# A nanobody against a Rothia PqqD family protein

The starting design is a nanobody that sets all three of its CDR loops, and some framework, against a PqqD family protein from Rothia.

Target sequence: MEKQIDPLYLRAEHTAFVYETDLDDSQEGSDKLYLANLLTSELLVLEGSGPVIWDLLDEPKTANTLMTQVAETFEVSVETVEGPVLSFLSSLENQGFVQH

Starting nanobody: QVQLVESGGGLVQAGGSLRLSCAASRRTGGILVMAWFRQAPGKEREFVAKIFIGIDRTTYGDSVKGRFTISRDKGKNTVYLQMDSLKPEDTAVYYCAARLVRFGFYSSDEYDYWGQGTQVTVSS

Numbering runs sequentially along each chain, with no antibody scheme. Every structure here, and every gain, loss or tie, is computed rather than measured.

The binder's CDR2 lies against the target's Tyr19 and Val52 and, with nearby framework, follows an acidic loop running from the target's Asp25 to Asp31. From CDR1, Leu32 touches the target's Gly48 and Phe74. CDR3 places Phe103 near the target's Val81 and Pro84, while the binder's Arg57 and Arg99 form salt bridges with the target's Asp22 and Asp31, respectively.

## The acidic loop and CDR3

Would K50D with S107N make the binder better? Probably, yes, by the prediction. In CDR2, Lys50 only grazes the target's acidic loop, whereas Asp50 hydrogen-bonds to its Ser30, and the binder's Thr59 gains a bond to the target's Gln27 backbone. In CDR3, Asn107 gives up the serine's bond to the target's Glu47 and rests against Gly48. A well-placed hydrogen bond may matter more here than a loosely held opposite charge, though neither mutation is tested alone. Both are carried forward.

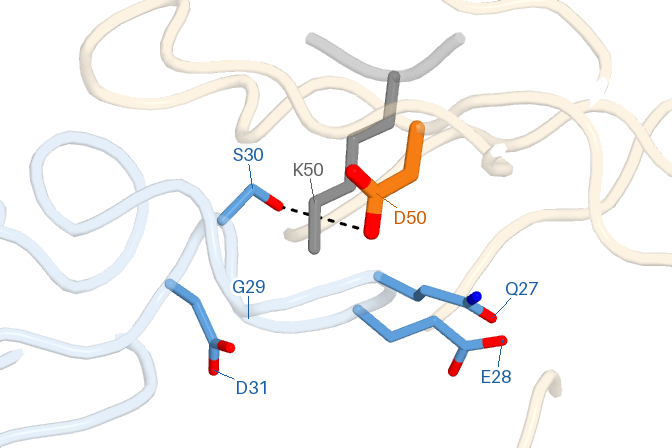
K50D beside the target's Gln27 to Asp31, with the old side chain gray, the new one orange and target residues blue. Each close-up shows one of several predicted models, with close polar atoms joined by dashes; the discussion ignores those that don't recur across predictions.

How should G104F with F105Y rank against the best design so far? Below it, in predicted binding. Phe104 finds no lasting contact where glycine skims the target's Glu47 and Ser49. Phe105 lies against the target's Phe88 and Ser91, but Tyr105 merely brushes Ser91, so these CDR3 mutations seem to add bulk while losing contact.

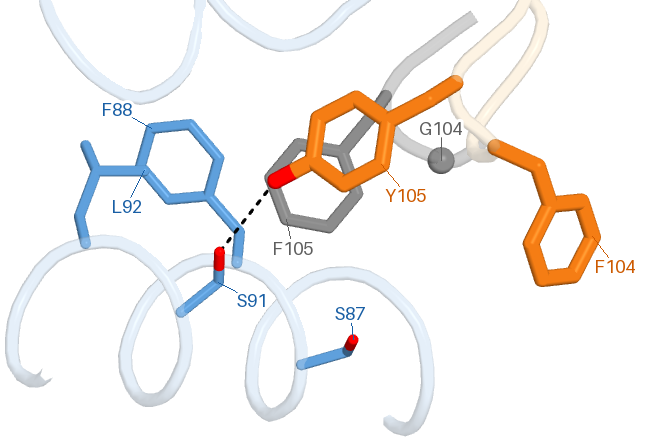
F105Y and G104F with the target's Ser87, Phe88, Ser91 and Leu92.

Would R27G with G104N change how the binder holds the target? Yes, it is expected to bind more weakly. Binder position 27, in CDR1, has no stable contact either way, and Asn104 loses the glycine's faint ones. The contacts explain little, though CDR3 may need glycine's backbone freedom.

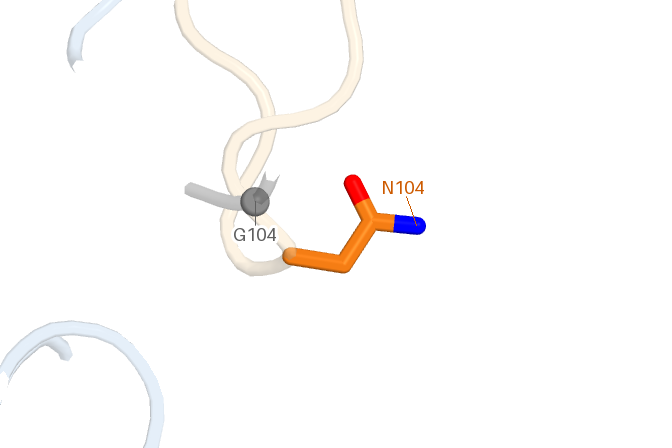
G104N, with no target residue close enough to draw.

## CDR1 and CDR2

Up, down or flat: predicted binding after G30A and I55A? Sharply down, with no reliable placement of the binder. Its Gly30 sits lightly beside the target's Phe74 and Val76, while its Ile55 covers the target's Tyr19, Val52 and Asp55. Trimming that hydrophobic cover is a plausible cause.

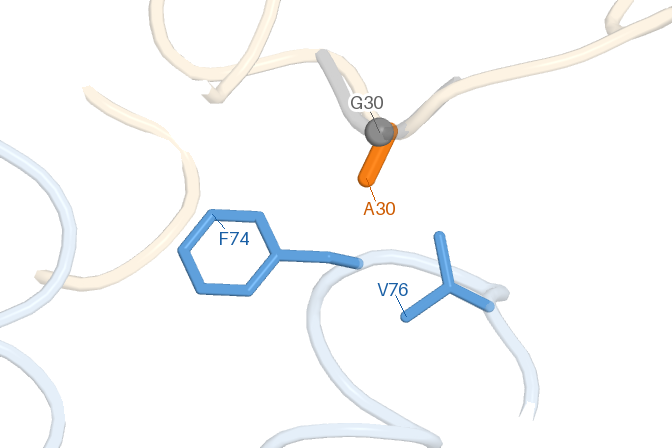
G30A near the target's Phe74 and Val76, with the variant laid onto the earlier design's pose.

Would G54L with T59S improve matters? Probably not; the prediction is far worse, and the binding position becomes uncertain. The binder's Gly54 passes close to the target's Thr73, where leucine may not fit. Serine keeps the hydroxyl of the binder's Thr59 but lacks its methyl, which may help it nestle against the target's Gln27 and Ser30.

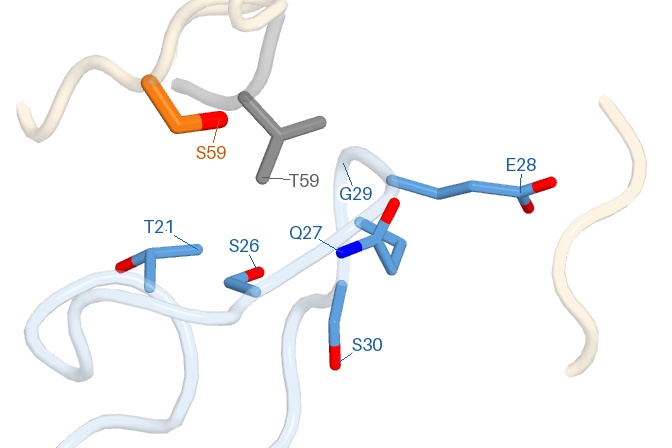
T59S beside the target's Thr21 and Ser26 to Ser30.

Where should L32P with G104S rank? Far below the best design so far, in a model that cannot settle on a pose. The binder's Leu32 spans the target's Asp31, Gly48 and Phe74. Proline would shorten that reach and constrain CDR1, while serine may restrict CDR3.

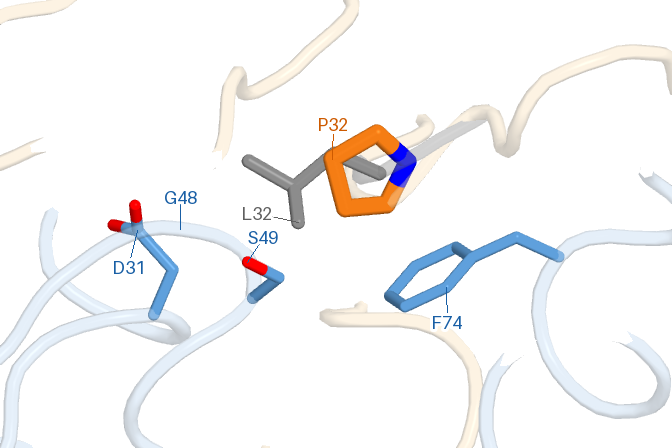
L32P with the target's Asp31, Gly48, Ser49 and Phe74, the variant laid onto the earlier design's pose.

Would L32F with V33P bind any differently? Yes, much more weakly by prediction, again without a trustworthy pose. An aromatic ring may be too large for the space the binder's Leu32 fills. Its Val33 hardly meets the target's Ser30, but a proline there could distort the backbone.

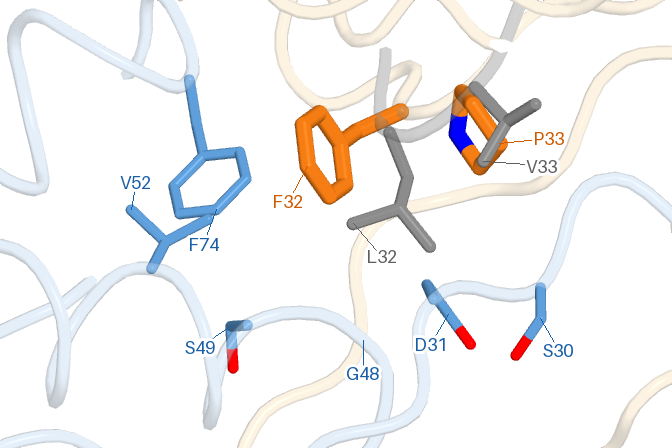
L32F and V33P near the target's Ser30, Asp31, Gly48 and Phe74.

Does predicted binding rise, fall or hold after F52L and I55L? It rises. Leu52 sheds the ring's contacts with the target's Gly48 and Pro51, keeps Ser30, Asp31 and Val52, and adds a backbone hydrogen bond to Ser30. Leu55 leaves the target's Tyr19 but still covers Val52 and Asp55. The binder's Asp50 also gains a bond to the Ser30 backbone, suggesting that CDR2 seats more closely on the acidic loop. Both leucines are carried forward.

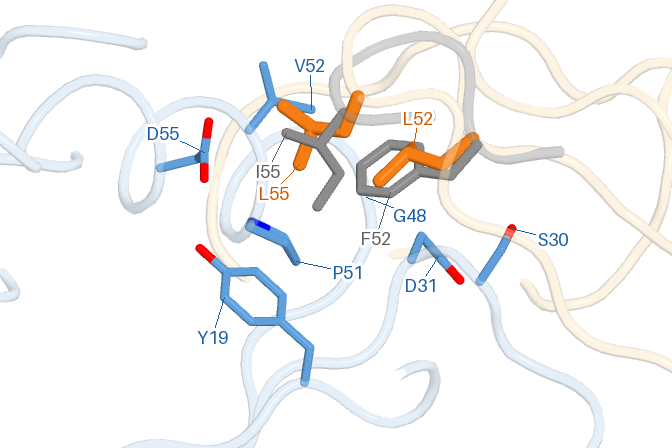
F52L and I55L with the target's Tyr19, Ser30, Asp31, Val52 and Asp55.

Would G30A with L52F make a better binder? Probably not; it is modelled as worse. Ala30 meets the target's Phe74 and Phe52 regains the target's Pro51, but the binder's Asp50 loses its bond to the Ser30 backbone. That bond may be worth more than the added packing. Since Ala30 allows a pose here, I55A becomes the likelier cause of the earlier collapse.

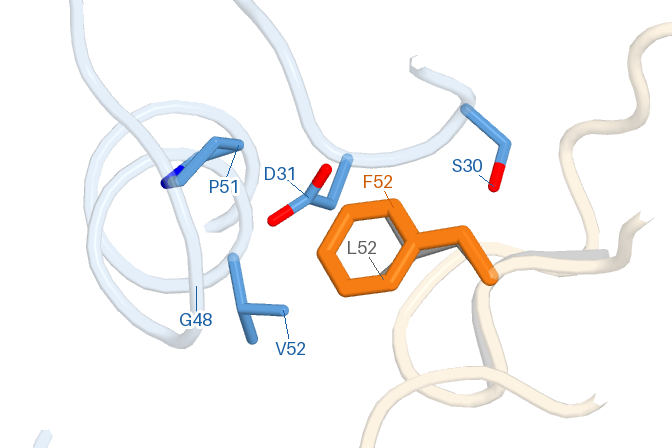
L52F with the target's Ser30, Asp31, Gly48, Pro51 and Val52.

## Hydrophobic patches and charged edges

How should L55G with D109G rank? Far below the best design so far, as computed. Gly109 removes a CDR3 negative charge near the target's Glu47, which ought to ease repulsion. Gly55, however, abandons the target's Val52 and Asp55, and that loss of cover probably dominates.

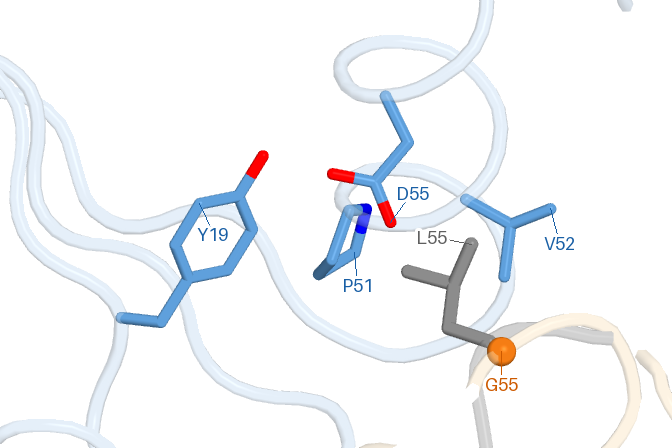
L55G with the target's Tyr19, Pro51, Val52 and Asp55.

Would R57H with F103E alter the binding? Yes, it is predicted to be much weaker. His57 keeps the arginine's contacts with the target's Tyr19 and Thr21 but loses the salt bridge to Asp22. Phe103 reaches a largely nonpolar target patch including Val70, Val81 and Pro84, of which Glu103 retains only Pro84. Either the broken bridge or a charge facing this patch could be costly.

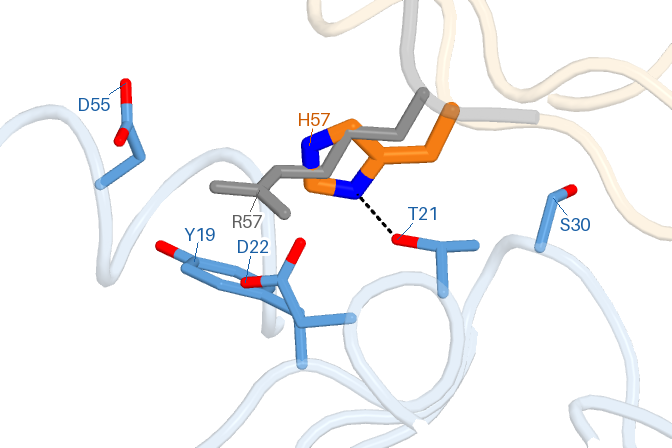
R57H with the target's Tyr19, Thr21, Asp22, Ser30 and Asp55.

Up, down or flat: expected binding after F105M and D109I? Flat, so neither mutation is kept. In the best design so far, Phe105 has no persistent target contact, and Met105 finds none. Ile109 removes the like charge near the target's Glu47 to no evident benefit, suggesting that this repulsion is mild.

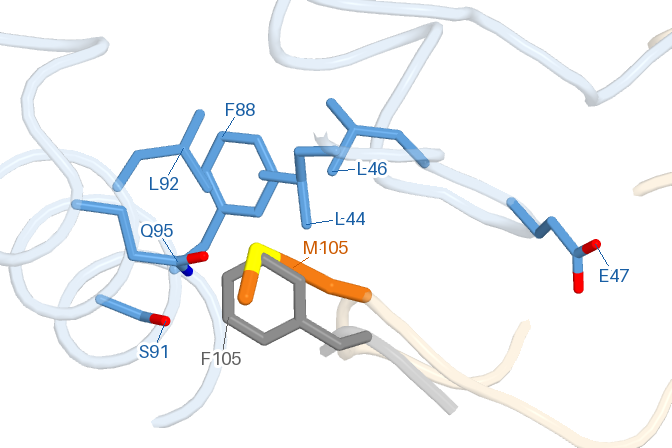
F105M with the target's Leu44, Leu46, Phe88, Ser91 and Leu92.

Would R102H with F103I make the binder better? Probably, yes, according to the model. Arg102 only skirts the target's Ser49, whereas His102 hydrogen-bonds to it through the backbone, as the binder's Gly104 now does too. Ile103 trades the target's Ser49, Val70 and Thr80 for Phe74 and Val85, keeping Val81 and Pro84, and the binder's Asn107 gains a bond to the target's Glu47. The smaller hydrophobic side chain may let CDR3 settle closer, although the credit belongs to the pair. Both are carried forward.

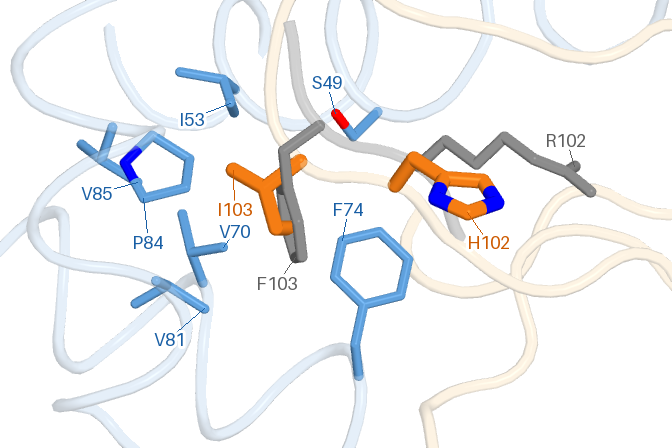
F103I and R102H with the target's Ser49, Phe74, Val81, Pro84 and Val85.

Where should L32E with L55Y rank? Far below the best design so far in predicted binding, with no dependable pose. Glutamate would put a charge where the binder's Leu32 meets the target's Gly48 and Phe74. Tyrosine may be too bulky for the place Leu55 holds against the target's Val52 and Asp55.

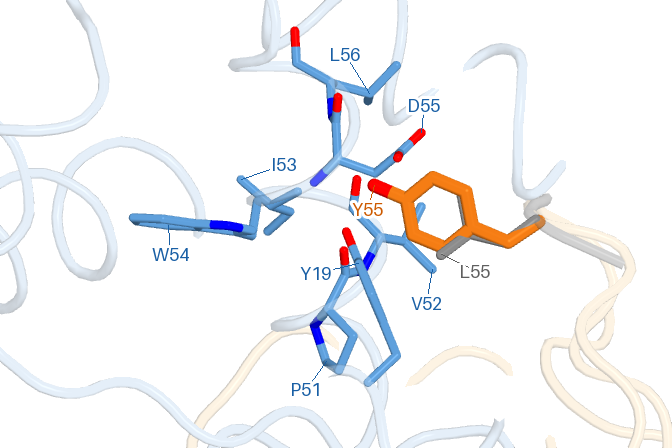
L55Y near the target's Tyr19, Pro51, Val52 and Asp55, the variant laid onto the earlier design's pose.

Would L32V with F105N bind any differently? Yes, far more weakly in the model, and the pose shifts. Val32 loses the target's Gly48 and Phe74. Phe105, by now nestled among the target's Leu46, Phe88, Ser91 and Leu92, gives way to an asparagine that keeps only Leu46 of these and bonds to the target backbone at Val45 and Glu47. The binder's Asp50 also loses a bond to the target's Ser30. New polar contacts apparently cannot repay these losses.

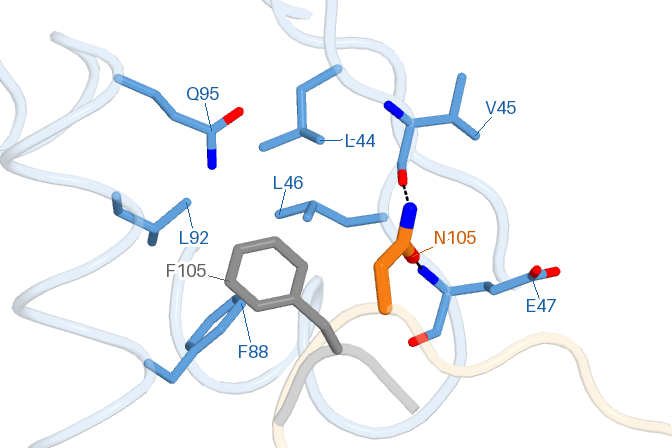
F105N with the target's Val45, Leu46, Glu47, Phe88 and Leu92.

Does predicted binding go up, go down or stay level after T58Y and R99N? It goes down. In CDR2, Tyr58 stays as peripheral as the threonine, just grazing the target's Thr21. Asn99 loses the arginine's salt bridge to the target's Asp31. The binder's Arg57 takes up that partner, but its Leu52 slips off the target's Ser30 and Asp31, so the substitute arrangement seems poorer.

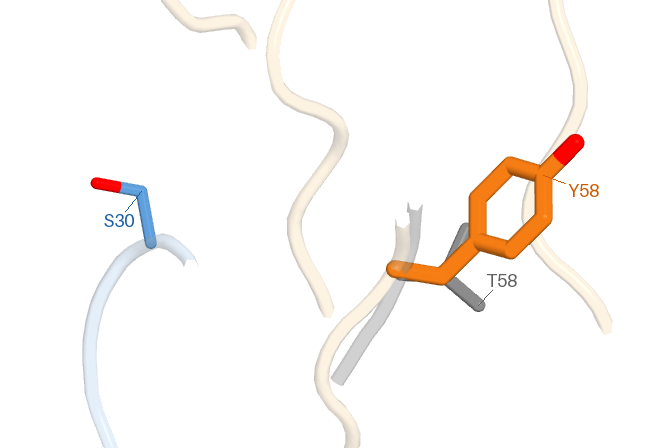
T58Y beside the target's Ser30.

## The whole interface

The best design overall carries K50D, F52L, I55L, R102H, F103I and S107N. It is predicted to bind far better than the starting design, through a confidently modelled interface.

Final nanobody: QVQLVESGGGLVQAGGSLRLSCAASRRTGGILVMAWFRQAPGKEREFVADILIGLDRTTYGDSVKGRFTISRDKGKNTVYLQMDSLKPEDTAVYYCAARLVHIGFYNSDEYDYWGQGTQVTVSS

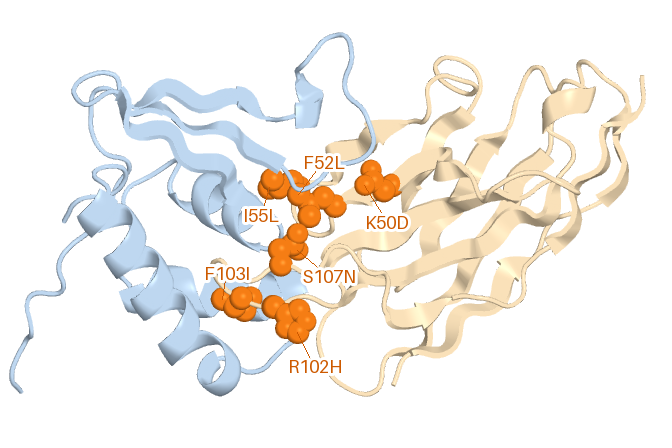
The final complex, with the target pale blue, the binder pale orange and side chains that differ from the start as orange spheres.

What does this target want from a binder? Because the mutations come in pairs, each preference is an inference. The predictions favor medium-sized aliphatic side chains at its hydrophobic patches: the binder's Leu32 against the target's Phe74, Leu52 and Leu55 around Val52, and Ile103 among Phe74, Val81, Pro84 and Val85. They also favor keeping the binder's Phe105 near the target's Leu46 and Phe88.

For polar contacts, they favor the binder's Asp50 and Thr59 bonding to the acidic loop, and Arg57 and Arg99 pairing with the target's Asp22 and Asp31. In CDR3, they favor backbone bonds from His102 and Gly104 to the target's Ser49, with Asn107 reaching Glu47.

They weigh against replacing the binder's Leu32 or Gly104, making position 55 tiny or aromatic, putting proline into CDR1, and turning a charge toward the hydrophobic patches.